Biochemist: A binder at this site on thioredoxin-dependent peroxiredoxin has to cover exposed hydrophobic side chains while accommodating nearby lysines and an arginine. How does a nanobody manage both?

The target sequence is: MKSAPAFSLKNQDSKMVSLSDYDGQWLLLYFYPKDDTPGCTKEACNFRDWKEYLAEKGLEVVGISKDSPQSHSKFAQKHKLNFTLLSDPDAVVIKAYEAYGEKKMFGKTYLGIKRNSYLIDPKGQIVKSYLNVNPSKHISEITKDFENFIQN

The starting nanobody is: QVQLVESGGGSVQAGGSLRLSCAASGNTSRLYEIGWFRQGPGKEREGVASITGDGSKAYYTDSVKGRFTISQDNAKNTIYLQMNSLKPEDTAMYFCAGITTPPPDVDYPEDFYYWGRGTQVTVSS

Predicted starting complex, target first:
């Protein structure tokens, strides 16, 4: 297990949120490339739809991208998102979590945000990392794994 | 809305050729890039080739470079994939897909907005 990199970033209401605000709380921190694209929307809407269940089990969800707080606000309003989105415009936190790097499609190589998720325990330790997740299947993966963690 | 319809799939022996077509209809001016994806038996869907909406640039995954050519016919709103020197590992369901968002920071394939139903290509040894 590895200590989660600290952060202090603005949310969709332009208020600062820090990793330490989640001390004593299970946290799923997920990174996504860009607001309001099909894959990112699917992932966010799945977390929205399961928010009540996850919260009852004691798991908070937070998303991070480079988009501005204003973009996050519009994204959340459009899709009725009910969890925190954080703005990392310089990709400092994204890079600290190793969620930034080389991506390839159709022989094109570019740098971008990898769709990674990190399960962080109440002591701020990363207990599981999910790399390059499939937006359509990730919610099932998370719910299954988290139930196992809290039972054991 | 945009509709994409593939055709031209079929069975061919290794070393042979096939030409896939993707007919685009509807509000096609919204398309930034159109590409071909494939999904082989028991495999994840992967990108094969793409072309920008204006036809100015074409891109290919490494495994098909030199064998496949993507092109378009703007008069017919049709995108072609010429597949030469086919190998058994090219066997897959081939899908045409289109996107309205620029490529930087776009995740594939979930970021492709419009999808065809697919056309089967089978290459026998």
């Amino acid at each position: 297990m590895k200590s989660a990199p600290a952060f202090s970033l603005k949310n969709q209401d332009s208020k600062m949120v820090s990793l330490s605000d989640y001390d004593g709380q299970w946290l799923l921190l997920y990174f996504y490339p860009k607001d309001d694209t099909p894959g990112c929307t699917k992932e966010a809407c799945n977390f929205r739809d399961w928010k009540e269940y996850l919260a009852e089990k004691g798991l908070e969800v937070v998303g991070i991208s480079k988009d501005s707080p204003q973009s996050h606000s519009k994204f959340a309003q459009k899709h009725k998102l009910n969890f925190t989105l954080l703005s990392d415009p310089d990709a400092v936190v994204i890079k600290a979590y190793e969620a930034y790097g080389e991506k390839k499609m159709f022989g094109k190589t570019y740098l971008g945000i990898k769709r990674n998720s990190y399960l962080i325990d109440p002591k701020g330790q990363i207990v599981k990392s999910y790399l390059n997740v499939n937006p359509s299947k990730h919610i099932s993966e998370i719910t299954k794994d988290f139930e196992n963690f809290i039972q054991n | 809305q945009v509709q994409l319809v593939e055709s031209g799939g079929g069975s061919v022996q290794a070393g042979g050729s096939l030409r896939l077509s993707c007919a685009a209809s509807g509000n096609t001016s919204r398309l930034y890039e159109i590409g071909w994806f494939r999904q082989g038996p028991g495999k994840e869907r992967e990108g094969v080739a793409s072309i920008t909406g204006d036809g100015s640039k074409a891109y290919y995954t490494d495994s098909v470079k030199g064998r496949f050519t993507i092109s378009q016919d703007n008069a017919k709103n049709t995108i072609y994939l010429q597949m030469n020197s086919l190998k058994p590992e090219d066997t897959a369901m081939y899908f045409c897909a289109g996107i309205t968002t620029p490529p930087p920071d776009v995740d594939y394939p979930e970021d492709f907005y419009y999808w065809g139903r697919g056309t089967q290509v089978t290459v026998s040894s």

Structural biologist: Structures and binding changes here are computed predictions, not laboratory measurements. Numbering is sequential along each chain, with no antibody scheme. Initially, the binder's framework, CDR2 and CDR3 surround target F106, while CDR3 also reaches target T37, G39 and R115.

Biochemist: The first trial makes Y108A and F112K in CDR3. What happens?

Structural biologist: Binder Y108 packs against target M105 and F106, and binder F112 against that same phenylalanine. The predicted effect is negative, with no reliable pose. Removing two rings and introducing a charge probably leaves this hydrophobic patch poorly covered.

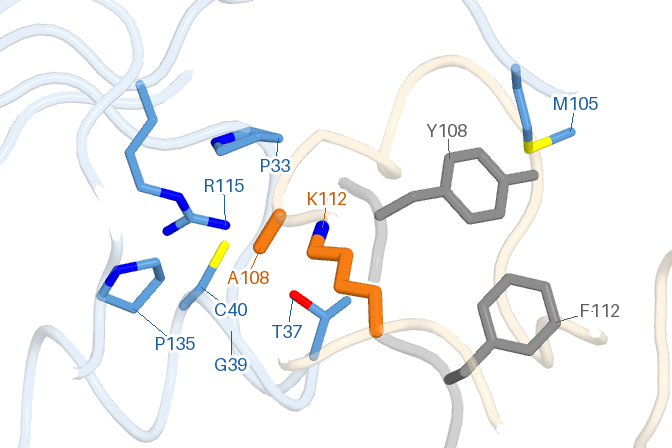
Y108A and F112K near target M105 and R115, with old side chains gray, new ones orange and target residues blue. Throughout, dashed lines are the polar contacts of just the one model drawn; the discussion ignores those that don't recur across predictions.

Biochemist: What about Y59L, Y108V and D111L?

Structural biologist: Binder Y59, in CDR2, lies against target F106 and K108, and binder Y108 covers the hydrophobic patch. Binder D111 hydrogen-bonds to target T37 and the G39 backbone. Predicted affinity decreases. The pose is uncertain, but leucine cannot make aspartate's hydrogen bonds, and both tyrosine replacements offer less surface.

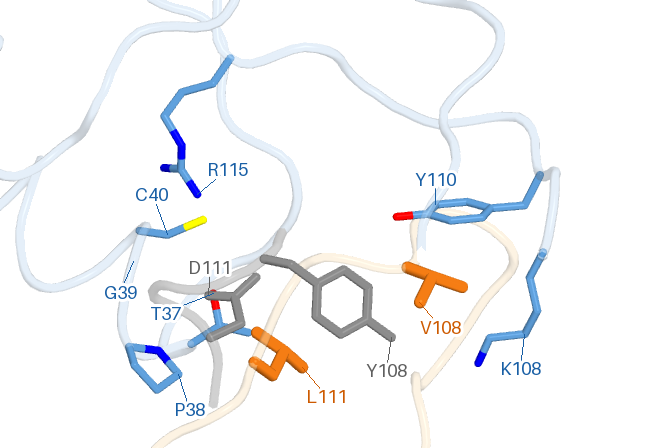
Y108V and D111L laid onto the earlier pose, with target T37, G39 and K108.

Biochemist: And Y108F with E110I?

Structural biologist: Binder Y108 touches target M105 and F106. Binder E110 packs on target G39 and P135, with a backbone hydrogen bond to the glycine. The score is essentially unchanged. Both replacements keep those contacts, suggesting that neither the hydroxyl nor the charge is essential. The starting design remains the running best.

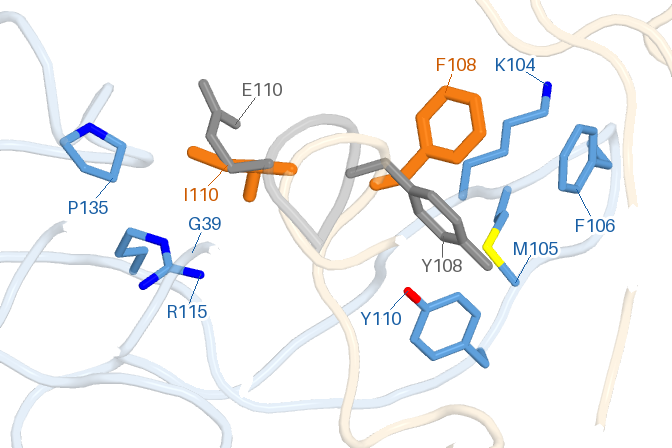
Y108F and E110I with target M105, F106, G39 and P135.

Biochemist: How do D105S and Y108N fare?

Structural biologist: Binder D105 only grazes target P33 and K34, while binder Y108 rests on the hydrophobic patch. This variant is a poorer predicted binder. It has no dependable pose, though a small polar amide seems ill suited to covering methionine and phenylalanine.

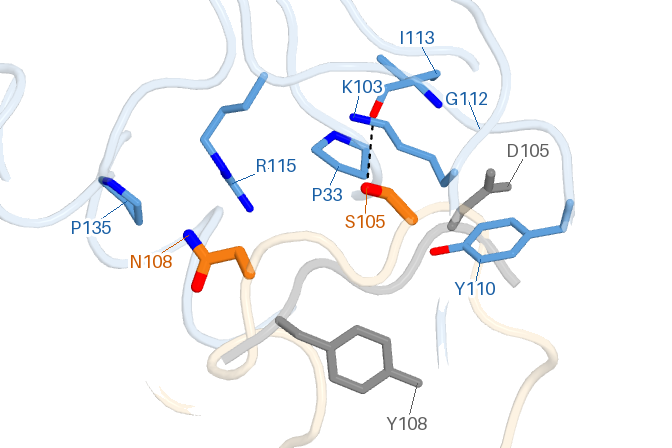
D105S and Y108N with target P33, K103 and R115.

Biochemist: Suppose we make E110D and D111S.

Structural biologist: Binder E110 and D111 both hydrogen-bond to the target G39 backbone, and D111 also engages target T37. The predicted effect is roughly neutral, so neither substitution is kept. The pose is unreliable, however, so I cannot say whether the shorter residues preserve those bonds.

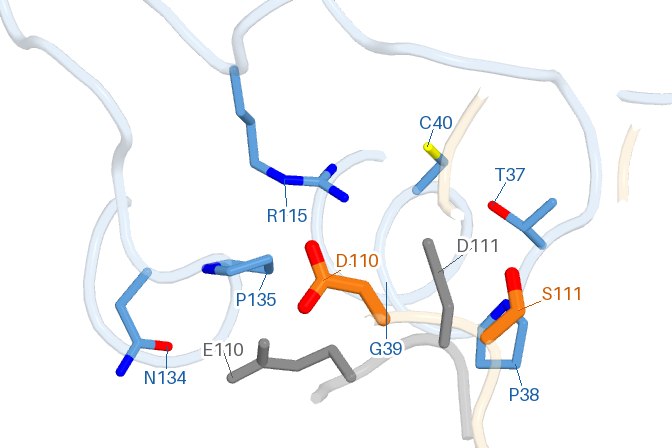
E110D and D111S laid onto the earlier pose, with target T37, G39 and P135.

Biochemist: What do P104S and E110F do?

Structural biologist: Binder P104 has no consistent target contact, and binder E110 sits against target G39 and P135. The pair is predicted to stabilize the complex and gives the new running best. Binder F110 keeps the backbone bond and packs on target N134 and P135, while binder S104 just brushes target L111 and G112. An aromatic face suits a proline ring, although replacing the binder's own proline may also help its loop settle.

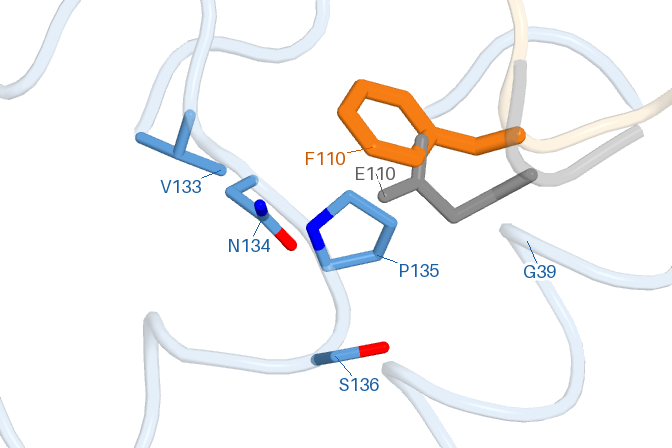
E110F with target G39, N134 and P135.

Biochemist: On that background, what about P103L and Y108I?

Structural biologist: Binder P103 and Y108 both pack on target M105 in this design. Predicted affinity increases, and both substitutions are carried forward. Binder L103 now reaches target F106 and Y110, and binder I108 covers target M105 and F106. The two aliphatic side chains may fit the patch more closely. Framework salt bridges also appear, from binder E44 to target K137 and binder D62 to target K104, so the gain may be widely shared.

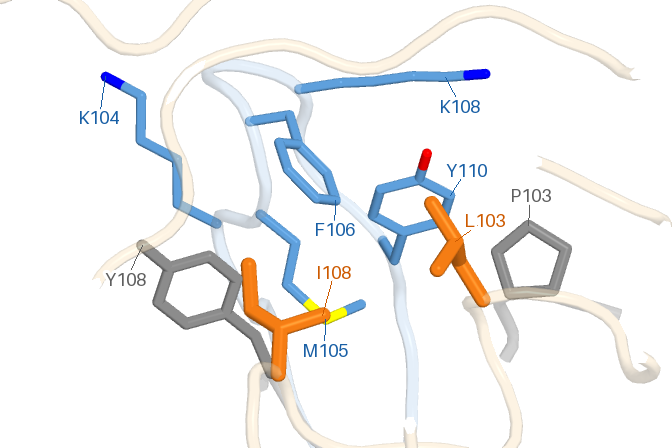
P103L and Y108I with target M105, F106 and Y110.

Biochemist: What comes of V106H and Y113N?

Structural biologist: Binder V106 makes a backbone hydrogen bond to target K103, and binder Y113 packs on target P38. The variant is inferior by the score. Binder H106 retains the bond and adds contact with target T37, but binder N113 hardly reaches the proline. The lost packing or the bulkier histidine could be responsible.

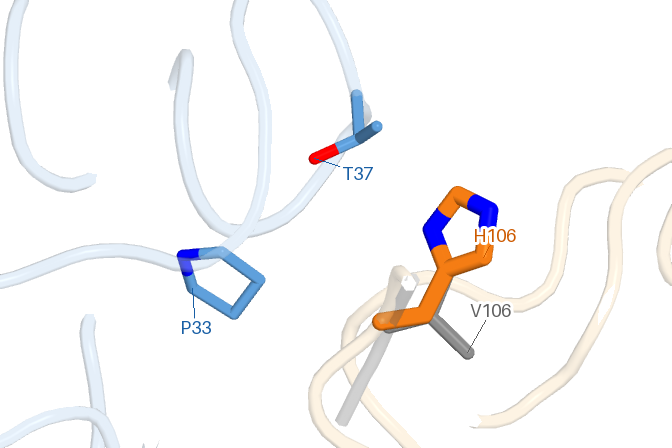
V106H with target P33 and T37.

Biochemist: Take three neighbors together: S104M, D105L and V106L.

Structural biologist: Binder S104 skims the target around L111, binder D105 lies against target K34, and binder V106 bonds to target K103. The predicted effect is strongly negative, and no trustworthy pose emerges. Larger hydrophobic residues may distort this stretch, which also loses its acid beside a lysine.

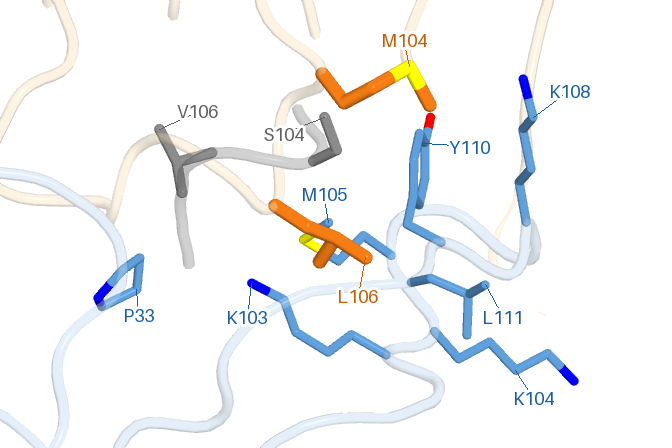
S104M and V106L laid onto the earlier pose, with target P33, K103 and L111.

Biochemist: And S104Q, D105E and D111L?

Structural biologist: Binder S104 makes only glancing contact, and binder D105 touches target K34. Binder D111 now hydrogen-bonds to target T37 and the G39 and C40 backbone, and forms a salt bridge with target R115. Predicted affinity decreases sharply. Without a secure pose the cause is uncertain, but I suspect the loss of that carboxylate's polar network.

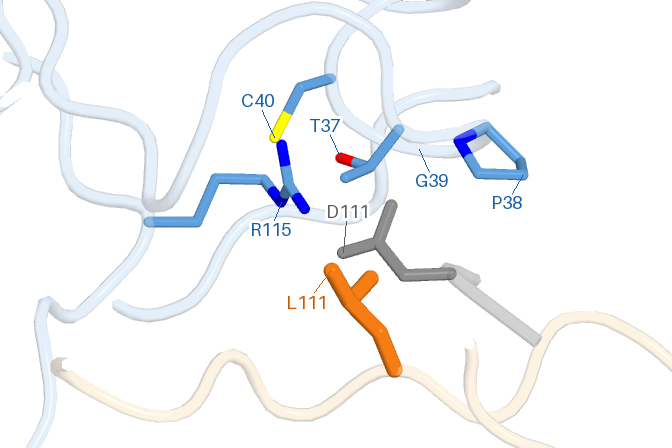
D111L with target T37, G39, C40 and R115.

Biochemist: How does the combination S104F, D107E and F110V compare?

Structural biologist: Binder S104 is at the margin of contact, binder D107 pairs with target K103 and R115, and binder F110 packs on target N134 and P135. It is a poorer predicted binder. Binder F104 gains packing on target Y110, but binder E107 keeps only the arginine salt bridge, and binder V110 loses target N134. Those losses may outweigh the added packing.

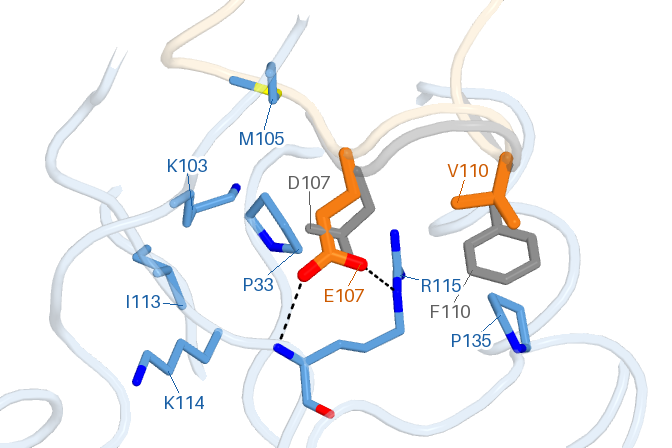
D107E and F110V with target K103, R115 and P135.

Biochemist: What happens with T100I, D105E and Y113D?

Structural biologist: Binder T100 has no regular target partner, binder D105 touches target K34, and binder Y113 rests on target P38. Predicted affinity increases greatly, and all three enter the running best. Binder E105 forms a salt bridge with target K34, plausibly thanks to its extra methylene, and binder T101 now packs on that lysine too. Binder D113 still touches the proline, while binder I100 makes no steady target contact. The bridge is an attractive explanation, but it is not isolated, and D105E was also in the earlier unfavorable combination with S104Q and D111L.

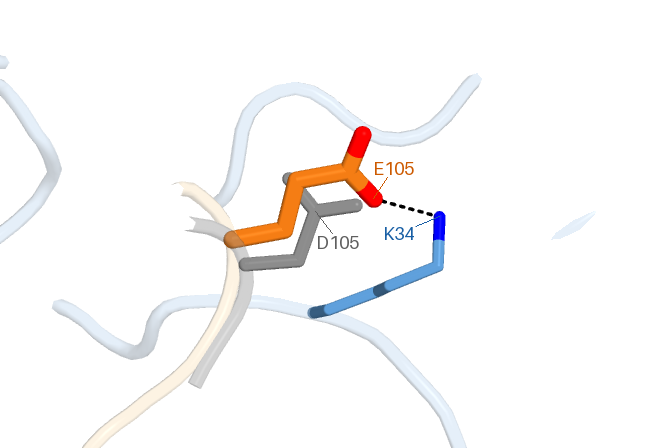
D105E with target K34.

Biochemist: From there, what about V106D and F110S?

Structural biologist: Binder V106 bonds to target K103 through its backbone, and binder F110 covers target N134 and P135. The pair is predicted to destabilize the complex severely, leaving no credible pose. Serine cannot replace the ring's surface, and another acid beside binder E105 and D107 may strain the loop.

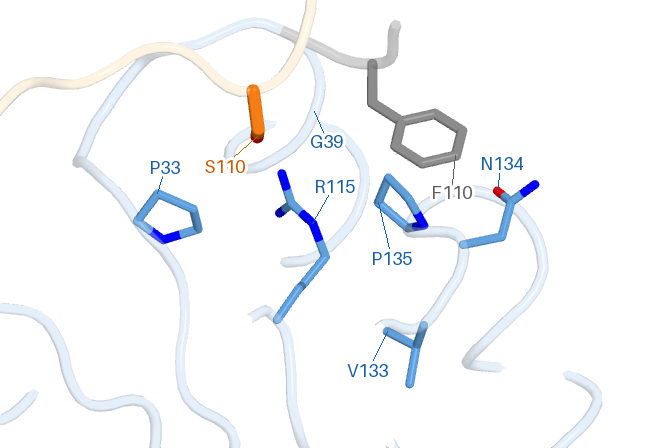
F110S laid onto the earlier pose, with target G39, N134 and P135.

Biochemist: Y59F and I108V each remove a single heavy atom. What follows?

Structural biologist: Binder Y59 packs on target F106 and K108 and hydrogen-bonds to the lysine. Binder I108 spans target M105 and F106. The predicted effect is negative. Binder F59 keeps the packing but loses the hydrogen bond, and binder V108 reaches only the methionine. Either loss could matter, despite new packing between binder S104 and target Y110.

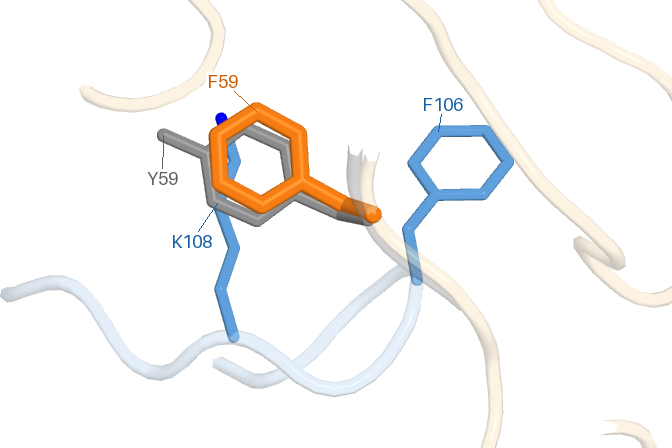
Y59F with target F106 and K108.

Biochemist: And S50T with F110L?

Structural biologist: Binder S50, in CDR2, touches target F106, while binder F110 lies across target N134 and P135. This design is inferior by the score. Binder T50 keeps its contact, but binder L110 loses the asparagine, as valine did. That suggests the broad ring is useful, though threonine's added methyl could also contribute.

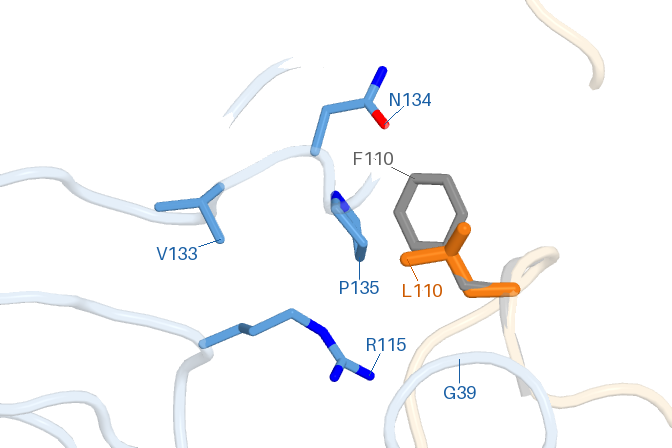
F110L with target G39, N134 and P135.

Biochemist: What do the predictions say about V106A and D111Y?

Structural biologist: Binder V106 supplies the backbone bond to target K103, and binder D111 links target T37, G39, C40 and R115. The variant is a much poorer predicted binder, and its placement is unresolved. Tyrosine is probably too bulky for the aspartate's niche and lacks its charge, while alanine may loosen the loop.

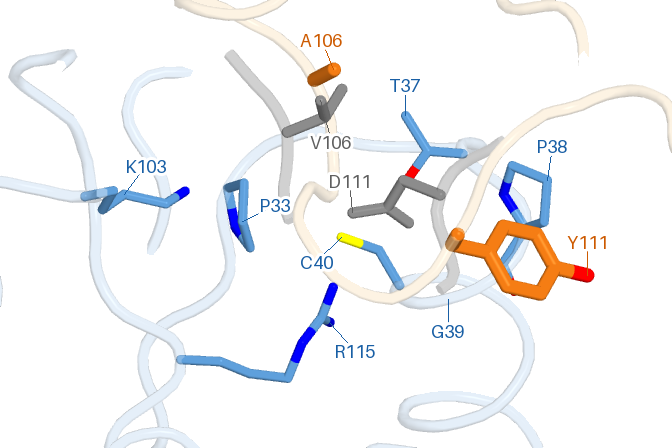
V106A and D111Y laid onto the earlier pose, with target T37, C40, K103 and R115.

Biochemist: How about E105D, D107Y and F110D?

Structural biologist: Binder E105 and D107 form salt bridges with target K34 and R115, respectively, and binder F110 packs on target N134 and P135. Predicted affinity decreases steeply. No convincing pose results, but one acid is shortened, another is removed and the ring is gone, so three interactions are plausibly weakened at once.

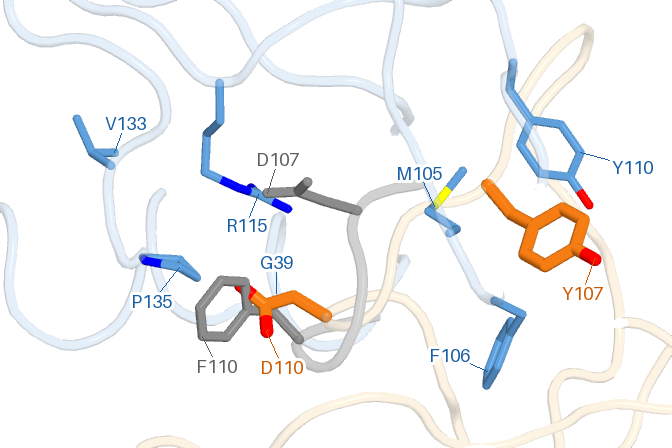
D107Y and F110D laid onto the earlier pose, with target R115, V133 and P135.

Biochemist: Which design is best overall?

Structural biologist: The one carrying T100I, P103L, P104S, D105E, Y108I, E110F and Y113D, all in CDR3. It is a far better predicted binder than the start, with a confidently modelled interface.

Its sequence is: QVQLVESGGGSVQAGGSLRLSCAASGNTSRLYEIGWFRQGPGKEREGVASITGDGSKAYYTDSVKGRFTISQDNAKNTIYLQMNSLKPEDTAMYFCAGIITPLSEVDIPFDFDYWGRGTQVTVSS

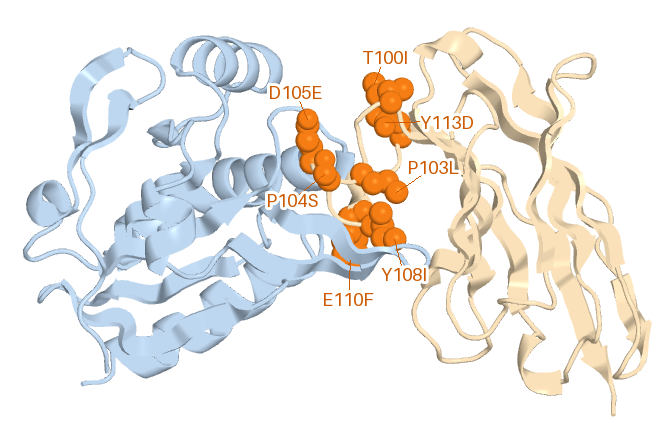
The final complex, with the target pale blue, the binder pale orange and side chains that differ from the start as orange spheres.

Biochemist: So what does this target want from a binder?

Structural biologist: The predictions favor hydrophobic cover around target M105 and F106, supplied by binder L103, I108 and F112, with help from binder F37, S50 and Y59. That tyrosine also hydrogen-bonds to target K108. They favor an aromatic ring at binder 110 against target N134 and P135. They also favor well-placed acids: binder E105 for target K34, binder D62 for target K104, binder D107 for target R115, and binder D111 for that arginine and the target's T37 to C40 segment.

They disfavor small or polar residues at binder 108, bulky ones at binder 104 and 111, and replacing binder V106 or F110. Every trial combines substitutions, so these preferences for individual positions remain inferences.